An arginine projecting from a short helix marked one side of the binding site on the target, a bacterial uracil-DNA glycosylase-like domain-containing protein. A 63-residue minibinder lay across this helix and the neighbouring loops. All structures and binding outcomes described here were computed, not measured.

Target sequence: MKNINENAQYKKVPKPQIQKIHLTHPFAPVFDTYSRVLILGSFPSVISRDEQFYYAHSHNRFWHILATLFTPEIDIRAQDRDAKKQFLLTHHIALWDIVRECDICNSSDSTLSNAKPNDISVILSSAKINAIFCNGRKAYELFIRFFGSQMCETQEIKVFLLPSSSPANARYSLEKLVDSWRVVLNYV

Starting binder: MEEEYSPREVFLLFIAEILARGRKLTEALFLEFLLEMIEEDEILSESDKEFIERVFSEVRERQ

Computed backbone of the complex, before any changes:
């Protein structure tokens, strides 16, 4: 009986190490004293951080939704950062994200940890905001977690959950997103 | 209504955005993709996970 040769090389691939990656929000909110609605995401994507401006992933539908609602004859998606800022200000839209800094881990449940919020009172004290719109469920959950006790009836600011503009929100077509986001028009 | 993009398509679009900007696909970027899928409550089938992991490895090897 011949022995099986055990010289076959097997390079054992180790499991990935747990790593924490620290992230910070690298750019300013868009608002002025005439802003009437505030749209909040959770934290900018890597593409948006690279571009230093909001919703830069070419398949994120944020700018398409707003163009359809406010300026259907103008394709704001194709315009530069300054034009997009002016579009927001012209339509009384303030724009920011909830998280100022956080860590992410490469665990099985890849999640934000040690999240610290932006101080949205900077906007709320500067402008009479009638409504806050959270772009996606995560943004809404973070909003309630960080600001929920502060947003009581005495401030008279309504807070809405909107379906996410992210391409990862595969359940929503552009048409469904526009329909869901139309409520923004009621508060500008 | 049917989904506009499958989870596999979302991953391929993410890779295309990264590569178009001259970036390398790193483990850190892959972690950010997975976080986004979790935030959108996208449930990945075992075959979707296998596809995504295989494509991640292939792209990394070619870099």
């Amino acid at each position: 009986m011949k022995n099986i040769n055990e010289n076959a090389q097997y390079k054992k691939v180790p499991k990935p190490q747990i790593q924490k990656i620290h992230l910070t929000h690298p750019f300013a909110p868009v608002f002025d004293t005439y802003s009437r609605v505030l749209i909040l995401g959770s934290f900018p994507s890597v593409i948006s951080r690279d571009e230093q401006f909001y919703y830069a992933h070419s398949h994120n539908r944020f700018w398409h939704i707003l163009a359809t609602l406010f300026t259907p004859e103008i394709d704001i998606r194709a315009q530069d950062r300054d034009a997009k800022k002016q579009f927001l200000l012209t339509h009384h839209i303030a724009l920011w994200d909830i998280v100022r800094e956080c860590d992410i881990c490469n665990s099985s449940d890849s999640t934000l940890s040690n999240a610290k919020p932006n101080d949205i009172s900077v906007i709320l004290s500067s402008a009479k905001i009638n409504a806050i719109f959270c772009n996606g469920r995560k943004a809404y959950e973070l909003f309630i977690r960080f600001f929920g006790s502060q947003m009581c009836e005495t401030q008279e600011i309504k807070v809405f959950l909107l379906p996410s503009s992210s391409p990862a929100n595969a359940r929503y077509s552009l048409e469904k997103l526009v329909d869901s986001w139309r409520v923004v028009l009621n508060y500008v | 209504m049917e989904e506009e993009y499958s989870p596999r398509e979302v991953f391929l679009l993410f890779i295309a955005e990264i590569l178009a900007r001259g970036r390398k696909l790193t483990e850190a970027l892959f972690l950010e993709f997975l976080l986004e899928m979790i935030e959108e409550d996208e449930i990945l089938s075992e075959s979707d996970k296998e596809f995504i992991e295989r494509v991640f490895s292939e792209v990394r090897e070619r870099q």

Each mutant was built on the best design so far and compared with it, and its swaps were kept only if binding was predicted to improve. Residues belong to the binder unless labelled as the target's.

## Mutant 1

E3->D shortened an N-terminal loop residue that grazed target A170. E32->G removed a helix 2 side chain that formed a salt bridge with target R49 and packed against target I104. On our reading of the models, the pair was a large loss for binding. No reliable pose emerged, plausibly because glycine cannot pair with arginine and tends to loosen helices.

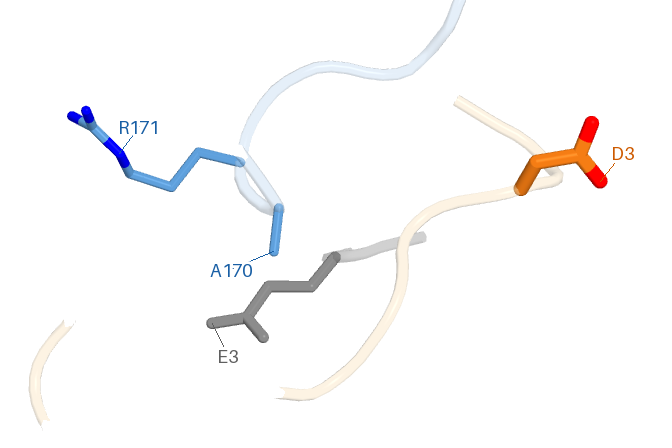
E3->D near target A170 and R171, overlaid on the earlier pose, with the old side chain gray, the new one orange and target residues blue. Dashes in these pictures mark polar contacts in a single prediction; the text goes by what most predictions agree on, which may be fewer bonds.

## Mutant 2

E17->Y and E32->Y replaced two glutamates. E17, in helix 1, had lain against target I47, H57 and S58, hydrogen-bonding to the serine and its backbone, while E32 had paired with target R49. The swaps were predicted to weaken binding greatly. The binder could not be placed confidently, suggesting that a bulky, neutral ring suited at least one site poorly.

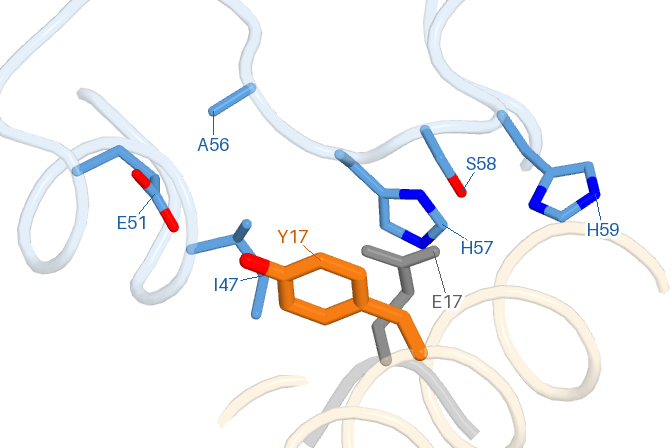
E17->Y overlaid on the earlier pose, beside target I47, H57 and S58.

## Mutant 3

F14->Y added a hydroxyl to a helix 1 ring that brushed target V46 and H57, and E17->N shortened the partner of target S58. The computed verdict was far worse, with no dependable pose. Asparagine may have lacked the reach or charge for the hydrogen bonds, although neither swap was isolated.

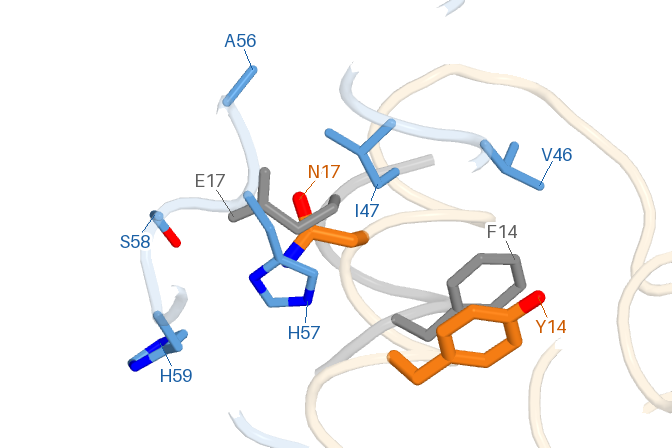
E17->N and F14->Y beside target V46, I47, H57 and S58.

## Mutant 4

F14->R replaced the same ring, and E39->S trimmed a helix 2 residue lying against target K138. Modelled with the target, this mutant seemed a much weaker binder and found no convincing position. Losing either the ring's hydrophobic bulk or the acid beside the lysine could have been responsible.

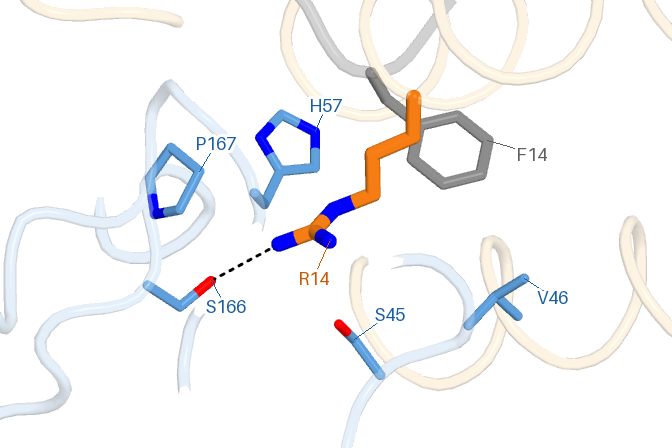
F14->R near target V46, H57 and P167.

## Mutant 5

E3->D, at the light contact with target A170, was combined with V10->L, where a helix 1 valine rested on target A168. Predicted binding improved, and both swaps were kept. L10 reached target P167 as well as A168, E42 gained contact with target A168, and D3 touched nothing consistently. The longer leucine probably covered this nonpolar patch better, though it was not tested alone.

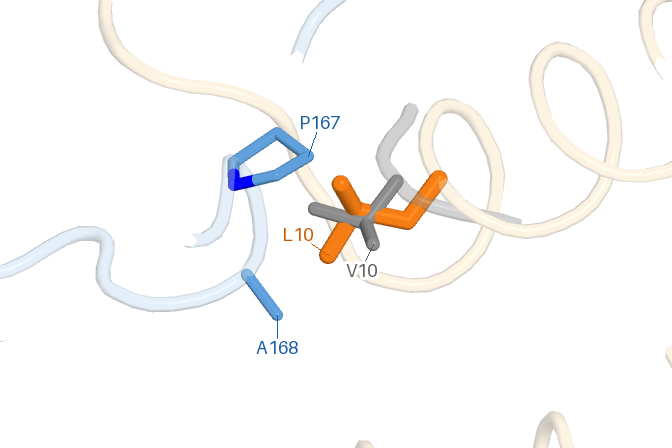
V10->L beside target P167 and A168.

## Mutant 6

L10->D put a charge where leucine covered target P167 and A168, and L35->M altered a helix 2 contact with target T111 and L112. The prediction was much weaker binding than for the best design so far. With no trustworthy pose, the cause was uncertain, but stripping water from a carboxylate against a nonpolar patch is usually costly.

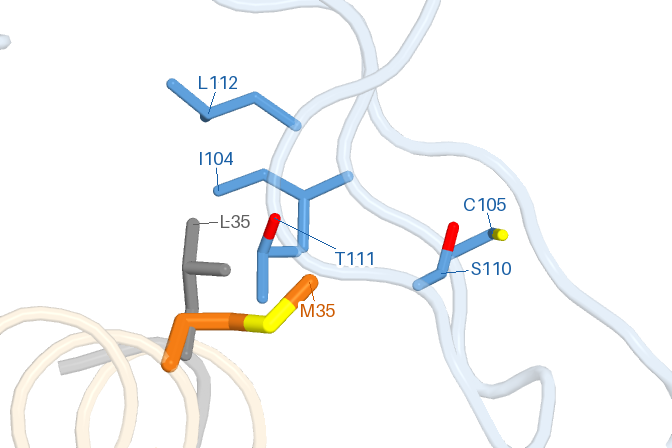
L35->M near target I104, T111 and L112.

## Mutant 7

L13->H changed a helix 1 contact with target H59. E42->K reversed the charge of a loop residue that touched target A168 and hydrogen-bonded to the backbone of target A170. We read the models as a loss for binding. H13 kept its contact, but K42 only skimmed the alanines, and E40 lost its backbone hydrogen bond to target R171. Lysine's inability to accept a hydrogen bond through its side chain may have contributed.

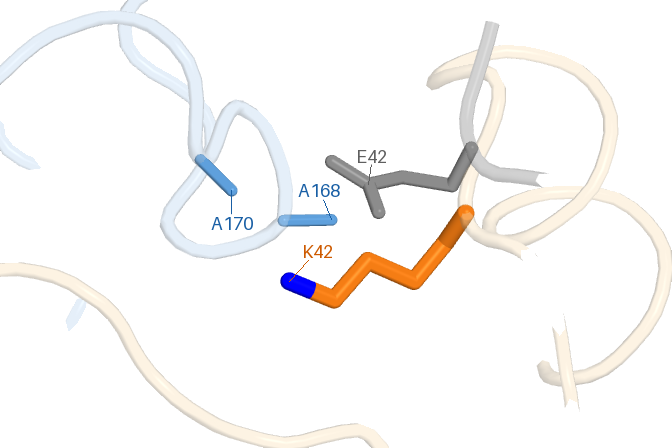
E42->K beside target A168 and A170.

## Mutant 8

E17->T alone shortened the residue that packed against target I47 and H57 and hydrogen-bonded to target S58. It was predicted to weaken binding. T17 retained only the contact with target I47, suggesting that threonine was too short to reach the loop.

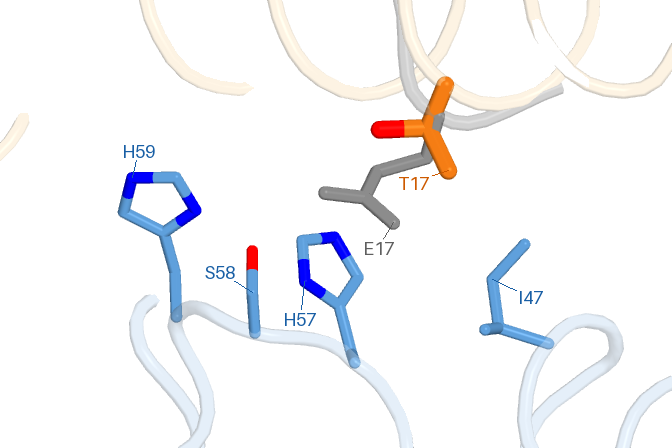
E17->T beside target I47, H57, S58 and H59.

## Mutant 9

E32->D kept the charge but removed one methylene from the partner of target R49 and I104. The computed result was far worse, and no credible pose remained. Charge alone was evidently insufficient, perhaps because the salt bridge and packing needed glutamate's length, or because aspartate is a poorer helix former.

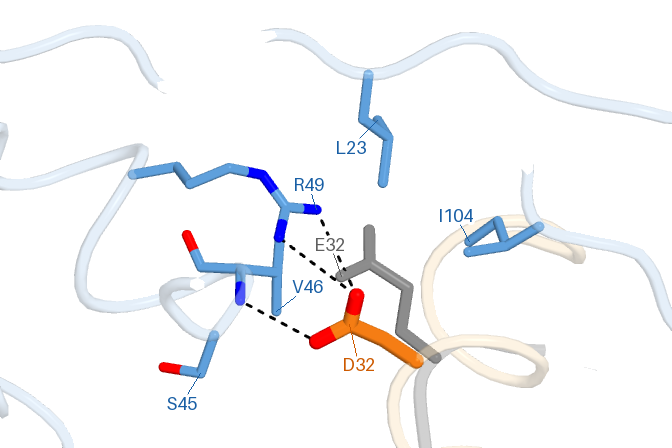
E32->D beside target V46, R49 and I104.

## Mutant 10

R21->D reversed a helix 1 residue that touched target I47 and formed a salt bridge with target E51. E32->R reversed the partner of target R49. In the model, this mutant appeared a far weaker binder, without a settled pose. Both swaps would have set like charges face to face, a likely source of repulsion.

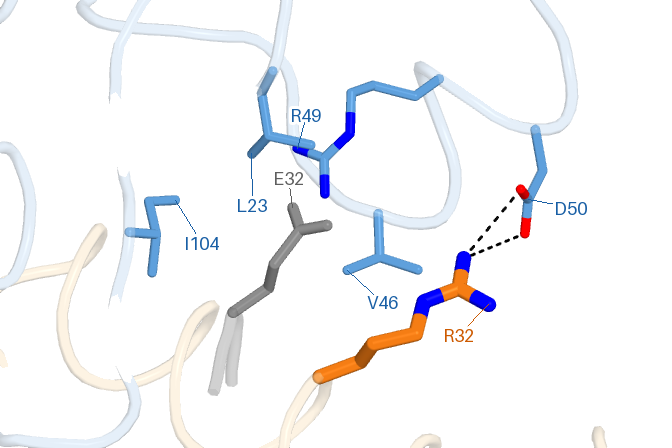
E32->R near target R49, D50 and I104.

## Mutant 11

E40->D shortened a helix 2 residue that hydrogen-bonded to target S164, packed against target S166 and A168, and made a backbone hydrogen bond to target R171. D41->N neutralised a loop residue that grazed that arginine. Predicted binding worsened sharply. D40 kept only target A168, N41 had no lasting contact, and E36 lost its hydrogen bond to target S166. The shorter acid probably could not reach target S164.

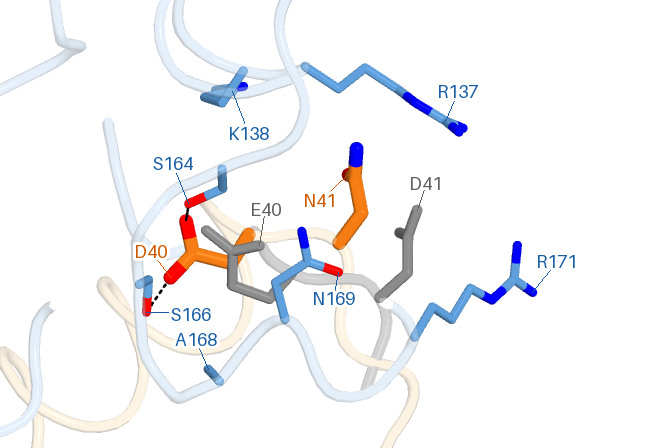
E40->D and D41->N near target S164, S166, A168 and R171.

## Mutant 12

I18->R changed a helix 1 residue that lightly touched target V46 and I47, and E40->A cut back the partner of target S164. The mutant was computed to bind far more weakly than the best design so far. No reliable pose formed, which could reflect the missing carboxylate, the new charge near nonpolar residues, or both.

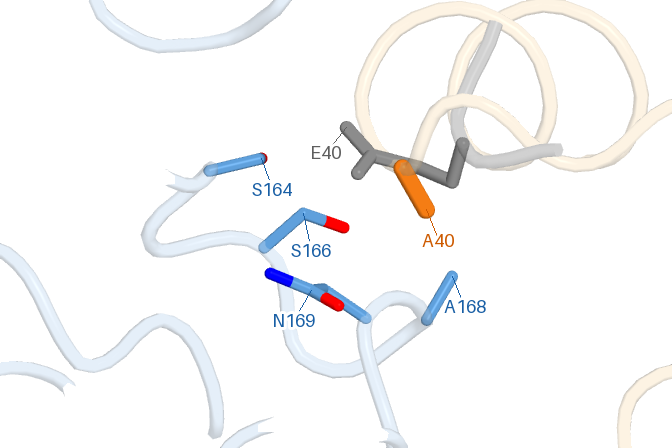
E40->A near target S164, S166 and A168.

## Mutant 13

E40->M alone gave the partner of target S164, S166, A168 and R171 a nonpolar side chain of similar length. We judged it a predicted loss. M40 packed against target S164 and A168 without hydrogen bonding, and E42 lost its contacts with target A168 and A170. Together with the shorter variants, this suggested that the position needed both reach and a good hydrogen-bond acceptor.

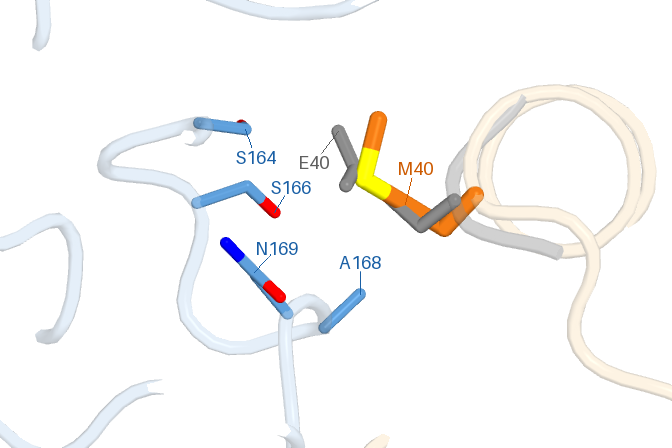
E40->M beside target S164, S166 and A168.

## Mutant 14

E4->I replaced an N-terminal loop residue that only brushed target A170. It was predicted to strengthen binding and was carried forward. I4 packed against target A170 and S173, where a branched hydrocarbon probably fitted more snugly than a flexible, water-seeking glutamate.

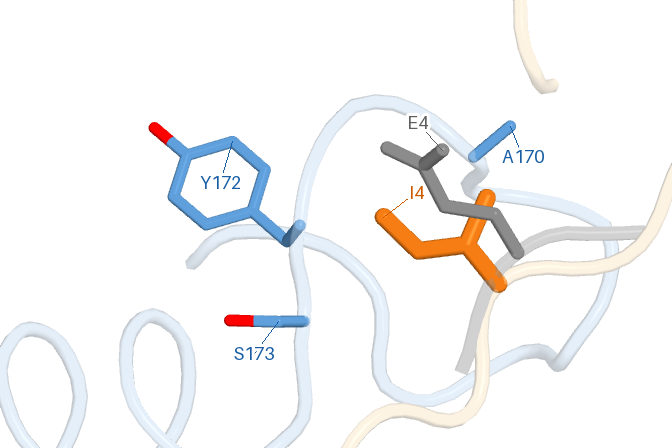
E4->I beside target A170, Y172 and S173.

## Mutant 15

F14->Y altered the ring now resting on target V46, and L44->Y changed a loop residue with no persistent target contact. The computed verdict was no real difference, so neither was kept. Y14 still lay on target V46, and Y44 made no regular contact. This apparent tolerance pointed to E17->N as the likelier problem in mutant 3.

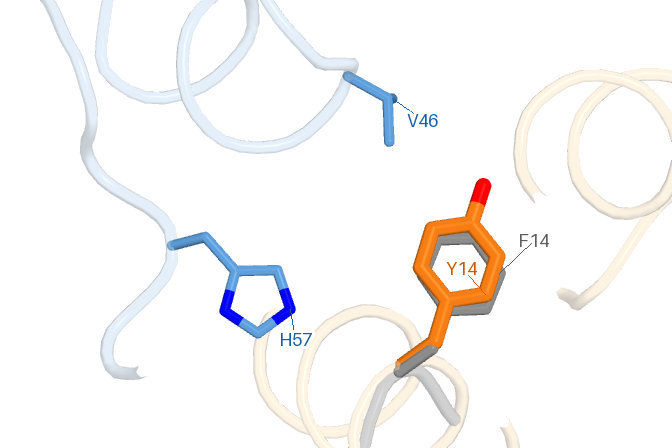
F14->Y beside target V46 and H57.

## Mutant 16

L29->D replaced a helix 2 residue packed against target V46, alongside L44->Y at the non-contacting loop position. The modelled mutant seemed a stronger binder, and both swaps were kept. D29 only grazed target V46, Y44 remained uninvolved, and R21 lost contact with target I47. The contacts did not explain the gain.

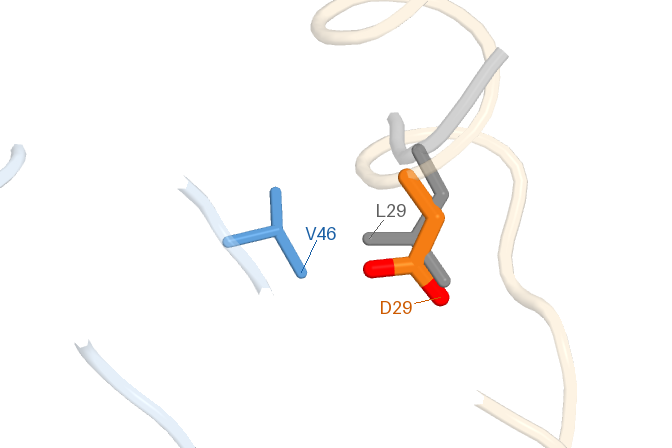
L29->D near target V46.

## Mutant 17

E36->Q neutralised a helix 2 residue hydrogen-bonded to target S166, and E40->P replaced the partner of target S164. Predicted binding worsened greatly. The binder shifted, Q36 merely skimmed target residues including V46, R49 and K138, and P40 held no stable contact. Both hydrogen bonds were gone, and proline may also have distorted the helix.

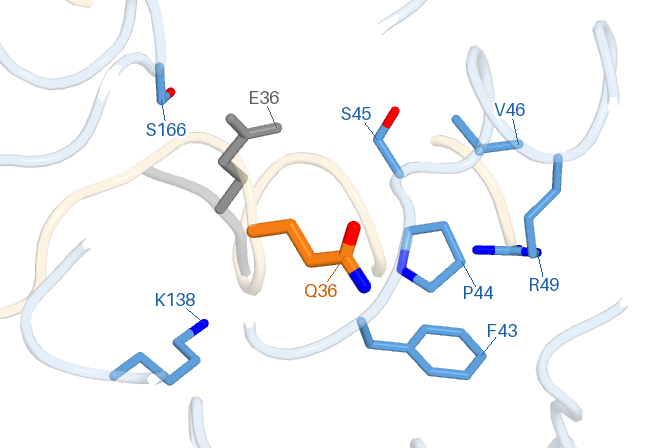
E36->Q near target V46, R49, K138 and S166.

## What the target favored

The best design overall was mutant 16, carrying E3->D, E4->I, V10->L, L29->D and L44->Y. It was predicted to bind far better than the starting design, with a confidently modelled interface.

Final binder: MEDIYSPRELFLLFIAEILARGRKLTEADFLEFLLEMIEEDEIYSESDKEFIERVFSEVRERQ

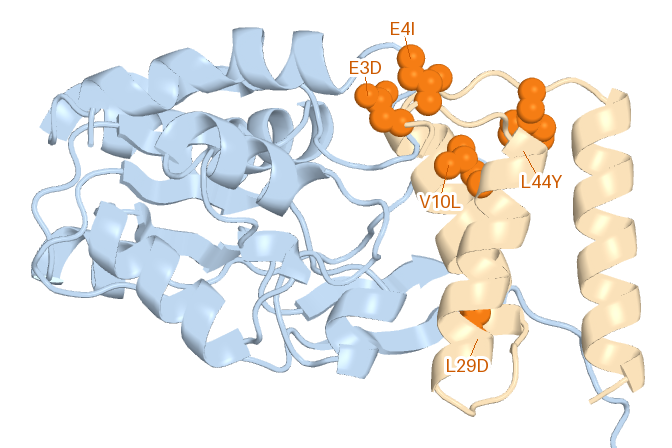
The final complex, with the target pale blue, the binder pale orange and the changed side chains as orange spheres.

The predictions favored full-length glutamates at three binder positions, each supported by a single swap: E32 against target R49 and I104, E17 reaching target S58, and E40 reaching target S164. They also favored hydrophobic side chains along the target's P167–S173 stretch, with isoleucine at position 4 and, less directly shown, leucine at position 10.

Other contacts in the final model were not tested individually. R21 and R23 paired with target E51 and D50, and D3 now paired with target R61. E36 and E39 hydrogen-bonded to target S166 and S42, while L31 and L35 covered target I104, and Y5 and L13 lay against target H59.

The models argued against shortening or neutralising the key glutamates. Paired swaps also suggested avoiding reversed salt bridges, charge at position 10, lysine at position 42 and proline at position 40. Tyrosine appeared acceptable at positions 14 and 44, as did aspartate at position 29.